Client: The target is a NUDIX domain-containing protein from Halobacterium: MPVRPTYDGVSKTCLLDPEECRERTDVLFREETEVVDDRGAFNGHETWAGTVAVGVLNDDGEVLLVNAPQGWTLPASPVKAGDDWAAVARRWVAQKTGLAVDVERPERVRRTSYRLAGSSTRQTTGYDVVFRAAPLDDETPMDYLNAKRASADGDEWADDWFGSVPDGVADDAFREDVAWFVGR

My starting nanobody, numbered sequentially, is: QVQLVESGGGLVQAGDSLRLACAASGITGGIAAMGWFRQAPGKEREYIARIDWDDGSTYYADSVKGRYTISRDNAKNTAYLQMNSLKPEDTANYYCAANFFGSPRFSKYFFSYWGQGTQVTVSS

Computed backbone of the complex, before any changes:
């Protein structure tokens, strides 16, 4: 089984507060409001900051997708309040695919204001962040992916590179995220 | 396909204890959080407990605080709900819910995946 090299100098991109992206002209920032009628669910939104997804692009302009139970999607992870969003993204891609990446910049941020039903003042904020990233080393992701497929011959799990939005993307939001990278 | 399967429901008497289990299968990533909700006939669905998988932190609705305990078994991808000092008003269908790594967005109930439920009936 091939072992991917570890490199010092992994990306220093850090994002502690997605609100910082509001002033960036290179980030699509949008806002929504959602009413939450259950205090326990509201507490969930208070303690979890949102989700992060990663568009990892190779030199051929293909994006790395994972075959999640809902279909092909960008690698995605929930993010806890106080976490570094870029670090979560980097760690999740490495854990899911074994690929070390340079998380280069955020591309899209959606801010959701959750308001507690029956309260004029209780609200909390969640974010969905999509990063752009690239593989870190000169060993291509295809070499890793080919080795991974060979070692998992009896395993139905997969990740792969796509030049366009594949069939089997189940949700319009997932499709929109993927199309951001391969439909531009 | 992701499945959450609840078990351990049944008919008990007031004052009894009962333990529910929720087993997750068909996942390709780790669990972020699991929780329990309940719905009594004619009532809105009510959040009752959550456990976060990263650090084991637990959260409880006031209606069950002190009587219910949520716990987990990481190796089995299972959350448990220990229910003590049961009252007739605890009668409901109990639903397991979860977020996994790979979940794209939170729902208004926070969780994106739901089980089919297990019935708990508490007689007086």
């Amino acid at each position: 089984m091939p072992v991917r090299p570890t490199y010092d100098g992994v990306s220093k991109t850090c994002l502690l507060d997605p609100e910082e992206c509001r002033e960036r002209t290179d980030v699509l920032f949008r806002e929504e409001t959602e009413v939450v009628d259950d205090r326990g669910a509201f507490n969930g939104h208070e303690t979890w900051a949102g989700t992060v997804a990663v568009g990892v692009l190779n030199d051929d302009g293909e994006v790395l997708l994972v075959n999640a139970p809902q279909g092909w999607t960008l690698p995605a992870s929930p993010v806890k309040a106080g976490d570094d969003w870029a670090a979560v993204a980097r760690r999740w891609v490495a854990q899911k695919t074994g690929l070390a990446v340079d998380v280069e910049r955020p591309e899209r941020v959606r801010r959701t204001s959750y308001r507690l039903a029956g309260s004029s003042t209780r609200q909390t904020t969640g974010y969905d962040v999509v990063f752009r990233a690239a593989p870190l080393d000169d060993e291509t992701p295809m070499d890793y992916l080919n080795a991974k497929r060979a070692s998992a011959d009896g395993d139905e799990w997969a990740d792969d590179w796509f030049g366009s939005v594949p069939d089997g993307v189940a949700d319009d939001a997932f499709r929109e995220d993927v199309a951001w990278f391969v439909g531009r | 396909q992701v499945q959450l399967v609840e078990s351990g429901g049944g008919l008990v008497q007031a004052g009894d204890s009962l333990r529910l289990a929720c087993a997750a299968s068909g996942i390709t990533g780790g669990i972020a959080a699991m929780g329990w909700f309940r719905q009594a006939p004619g009532k809105e669905r009510e959040y009752i407990a959550r456990i976060d998988w990263d650090d084991g932190s637990t959260y409880y609705a006031d209606s069950v605080k002190g009587r219910y305990t949520i716990s987990r078994d990481n190796a089995k991808n299972t959350a448990y709900l220990q229910m003590n000092s049961l009252k007739p008003e605890d009668t409901a269908n109990y639903y397991c819910a979860a977020n996994f790594f790979g979940s794209p967005r939170f729902s208004k109930y926070f969780f994106s995946y739901w089980g089919q439920g297990t019935q708990v009936t508490v007689s007086s």

Consultant: Every structure and binding effect here is inferred by computation, not observed.

Client: What does P104L do? This CDR3 proline rests against target F174, and its backbone hydrogen-bonds to target T51.

Consultant: Computed binding goes down. Leucine only grazes those residues, and binder R50, D52 and G102 lose hydrogen bonds to target N43, W48 and Q70, respectively. Proline's rigid ring may help shape the loop.

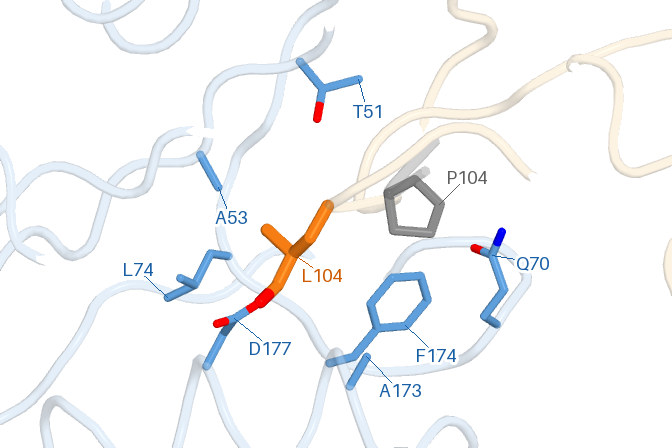
P104L near target T51 and F174, with the old side chain gray, the new one orange and target residues blue. Each close-up shows one of several predicted models, with close polar atoms joined by dashes; a bond that most other predictions lack is treated as absent in the text.

Client: And Y113F, where the CDR3 tyrosine just brushes target Q70?

Consultant: Predicted affinity is about the same, so the baseline stays. Phenylalanine lies against target P69, while binder T28 gains contacts with target E156 and W157. The hydroxyl seems dispensable.

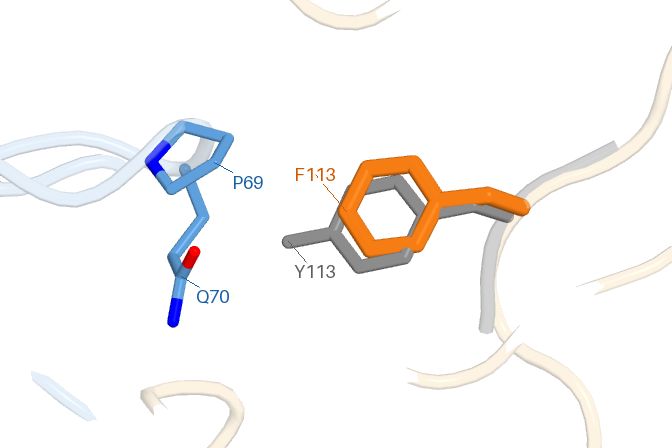
Y113F beside target P69 and Q70.

Client: K108 in CDR3 touches target E34 and makes a backbone hydrogen bond to target H45. How does K108F fare?

Consultant: Computed binding goes down sharply, leaving no reliable arrangement from which to read contacts. A flexible, positive side chain probably suits the acidic E34 better than a bulky ring does.

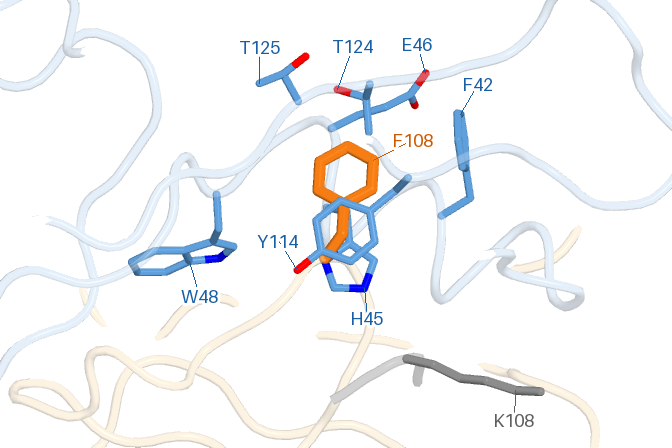
K108F, overlaid on the baseline's pose, near target F42, H45 and Y114.

Client: F110, also in CDR3, sits against target G44, H45 and W48. What about F110S?

Consultant: Predicted affinity is far lower, and the binder's placement becomes uncertain. Glycine leaves the target helix exposed at G44, and small, polar serine presumably cannot cover that patch as a ring can.

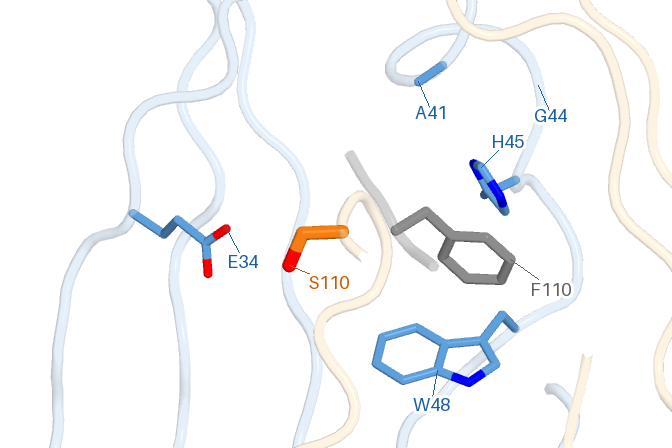
F110S with target G44, H45 and W48.

Client: Then F110W, with a larger ring against those same residues?

Consultant: Here too computed binding goes down steeply, with no dependable model of the complex. Tryptophan may be too big, which suggests that fit matters beyond simply being aromatic.

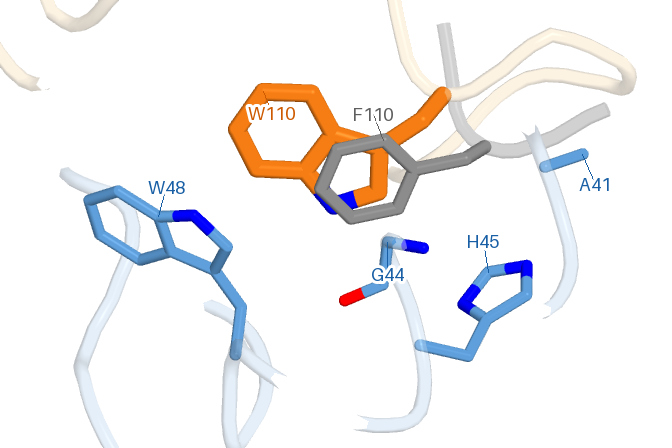
F110W among target A41, G44, H45 and W48.

Client: How about F106Y? That CDR3 ring nestles among target H45, W48, G50, T51 and P78.

Consultant: The mutant's predicted affinity is lower. Tyrosine keeps only H45, and binder G102 and P104 lose their backbone hydrogen bonds, although binder F37 reaches target D38. The added hydroxyl probably fits poorly in this enclosed spot and disturbs the loop.

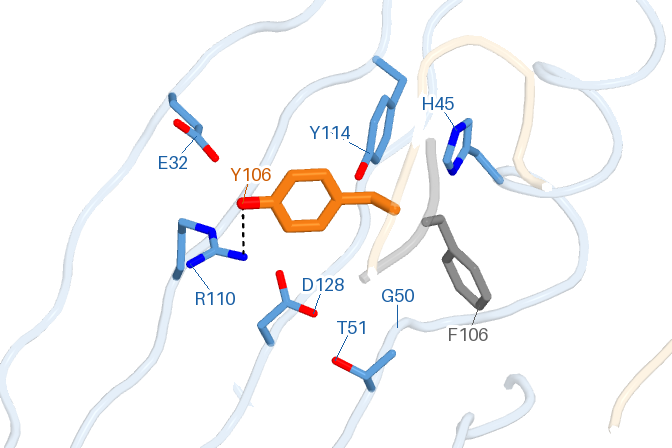
F106Y near target H45, G50 and T51.

Client: In CDR2, Y59 leans on target T47. What happens with Y59F?

Consultant: Computed binding hardly moves, and the baseline stands. Phenylalanine gives up T47 and only skims target N43, so neither the hydroxyl nor that contact looks essential.

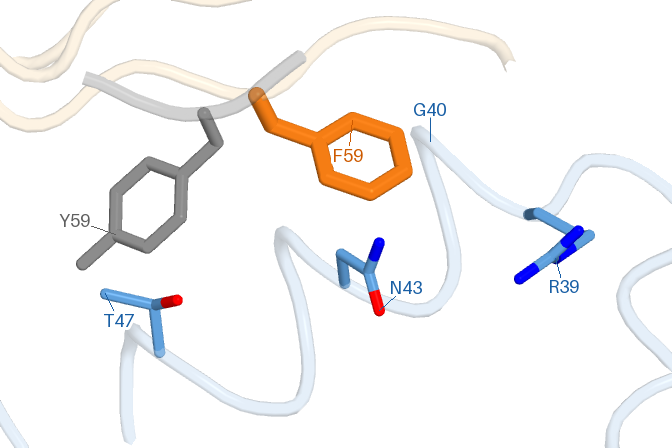
Y59F alongside target N43 and T47.

Client: Back at F110, with its contacts to target G44, H45 and W48, what does F110M give?

Consultant: Predicted affinity is lower, though less drastically than with serine or tryptophan. Methionine keeps G44 and W48 but misses H45. Binder E44 gains a salt bridge to target R39, while binder R50 and D52 lose hydrogen bonds. A medium-sized hydrophobic chain seems only a partial substitute for the flat ring.

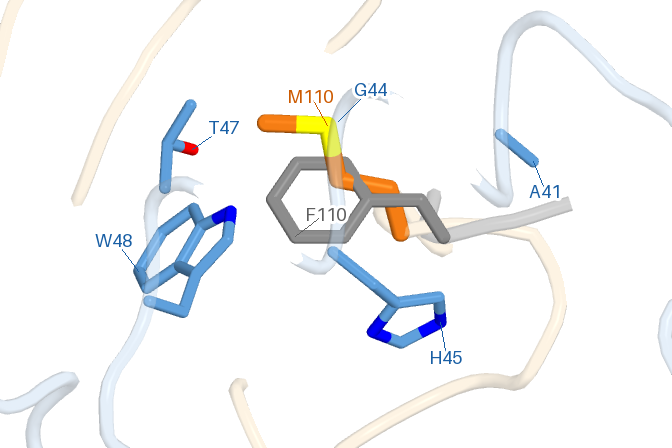
F110M next to target G44, H45 and W48.

Client: D52 in CDR2 touches target W48 and K80, with a hydrogen bond to the first and a salt bridge to the second. What about D52G?

Consultant: Computed binding goes down a long way. Glycine makes no lasting contact, the binder shifts, and its Y59, P104 and F106 lose contacts too. The aspartate likely anchors CDR2, and glycine's flexibility may add to the loss.

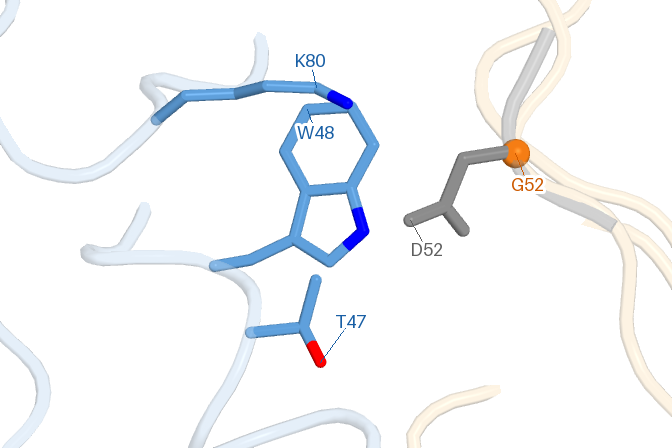
D52G with target T47, W48 and K80.

Client: Does S107P change anything? This CDR3 serine hydrogen-bonds to target H45 through its backbone.

Consultant: Yes, predicted affinity is lower. The hydrogen bond survives, so the contacts don't explain it. Proline might strain the loop.

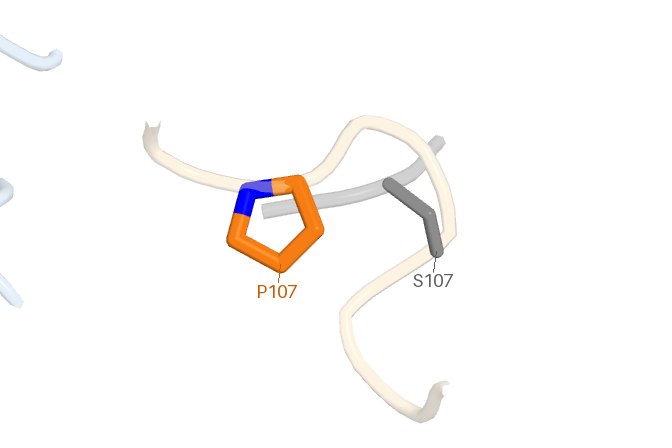
A close-up of S107P, with no target residue near enough to draw.

Client: What about Y109E, where the CDR3 tyrosine lightly touches target D37 and A41?

Consultant: Computed binding goes up, and this mutant becomes the baseline. Glutamate itself only brushes A41, but binder Y47 gains a hydrogen bond to target N43, and binder R50 gains one to that residue's backbone. The benefit looks indirect: removing a bulky ring may let the binder settle against the helix.

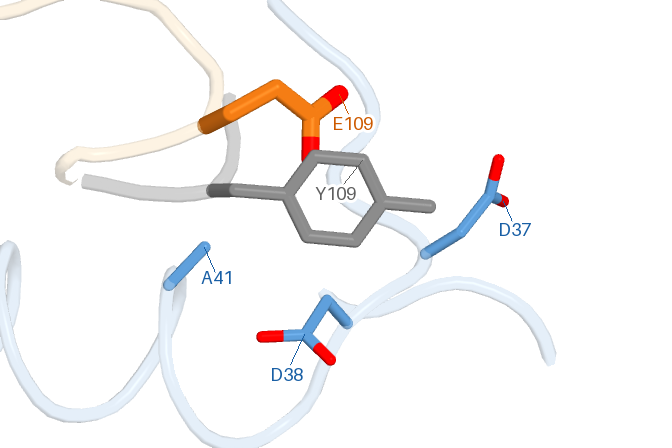
Y109E near target D37, D38 and A41.

Client: On that baseline, how does D52L do, replacing the aspartate bonded to target W48 and K80?

Consultant: Predicted affinity is lower. Leucine still touches both, but cannot form the hydrogen bond or salt bridge. Binder Y47 and R50 also lose their bonds to target N43, despite new contacts nearby. Together with glycine, this suggests that bulk helps but aspartate's polar chemistry matters too.

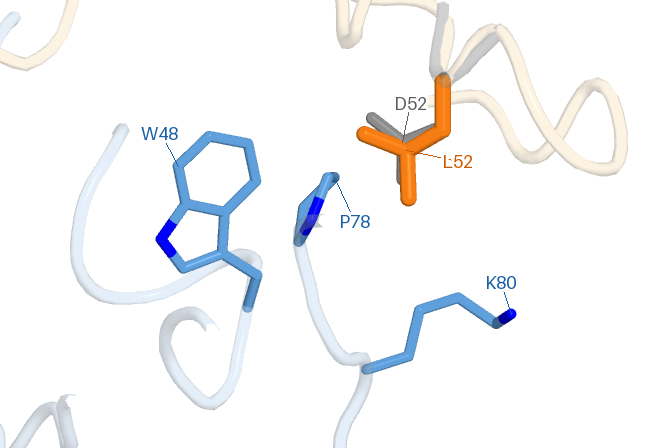
D52L near target W48, P78 and K80, with the old binder overlaid on the mutant's pose.

Client: In CDR1, T28 has only glancing contact with target A68, P69 and K96. And T28F?

Consultant: Computed binding is essentially level, so the edit isn't kept. The ring spreads over target V66, N67, A68, P69 and W157, but binder E109 now sits near the similarly negative target D37. That repulsion might offset the packing, or this patch may contribute little.

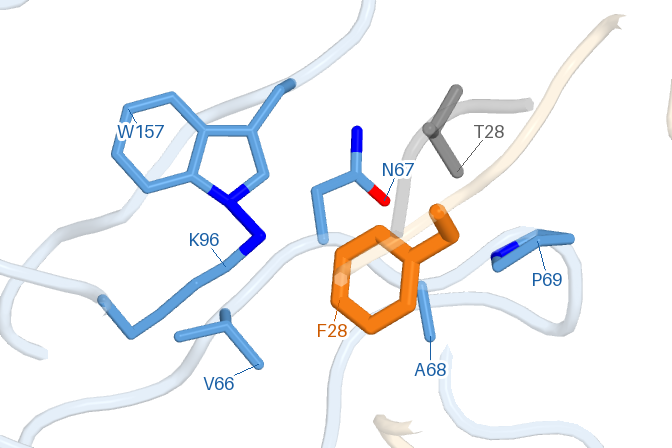
T28F with target V66, N67, A68, P69 and W157.

Client: What does Y113N do? In this baseline, the tyrosine only skims target P69.

Consultant: Predicted affinity is higher, and Y113N joins Y109E in the baseline. Asparagine also skims P69. Binder Y47, N99 and F100 gain contacts with target R39, W48 and P69, respectively, while binder P104 loses T51 and F174, and binder R105 stops pressing on target R110. Since phenylalanine made no difference earlier, shedding the ring may be what lets CDR3 resettle.

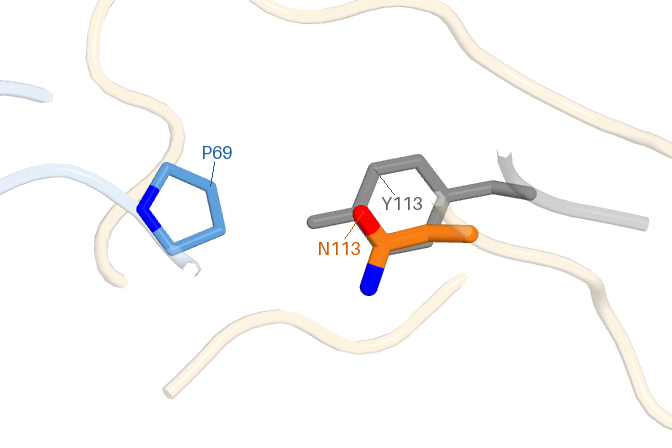
Y113N beside target P69.

Client: And Y59K, at the tyrosine resting on target T47?

Consultant: Computed binding goes down heavily, and no trustworthy complex emerges. As phenylalanine was tolerated, this position may need a ring, or may reject a positive charge near binder R50.

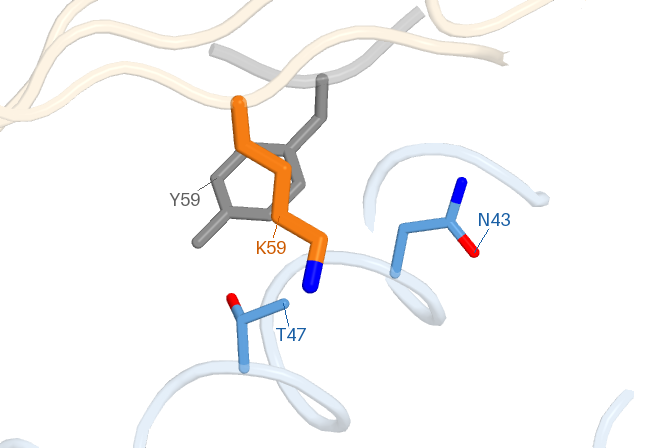
Y59K near target N43 and T47.

Client: Which design comes out best, then?

Consultant: The one carrying Y109E and Y113N, with far higher predicted affinity than the start and a confidently modelled interface: QVQLVESGGGLVQAGDSLRLACAASGITGGIAAMGWFRQAPGKEREYIARIDWDDGSTYYADSVKGRYTISRDNAKNTAYLQMNSLKPEDTANYYCAANFFGSPRFSKEFFSNWGQGTQVTVSS

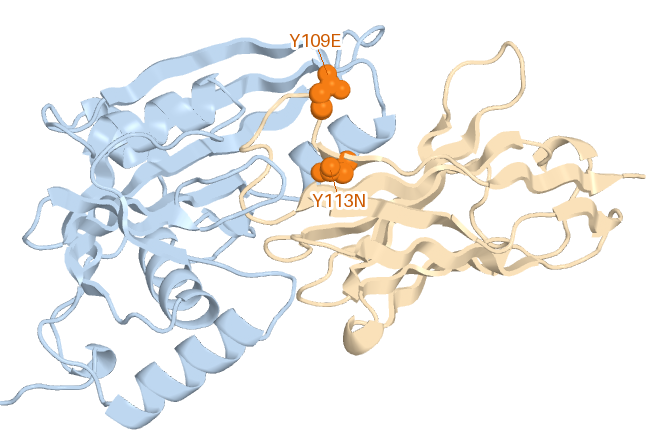
The final complex, with the target pale blue, the binder pale orange and the side chains that differ from the start as orange spheres.

Client: So what does this target want from a binder?

Consultant: The predictions favor a close fit to the target helix around N43 to T47, plus neighboring W48 and K80. On the binder, that means phenylalanine at 110 over target G44, H45 and W48, aspartate at 52 bonding to W48 and K80, and lysine at 108 beside target E34. Binder Y47 and R50 supply hydrogen bonds to target N43, though neither was edited.

They also favor an aromatic ring at binder 59, and keeping P104, F106 and S107, although P104 and F106 are not prominent contacts in the final model. At binder 109 and 113, where tyrosines made little contact, the smaller, polar glutamate and asparagine are preferred.

Avoid resizing F110, removing the charge at 52, or introducing lysine at 59, a ring at 108 or proline at 107. Extra contact alone, as with T28F, need not raise computed binding.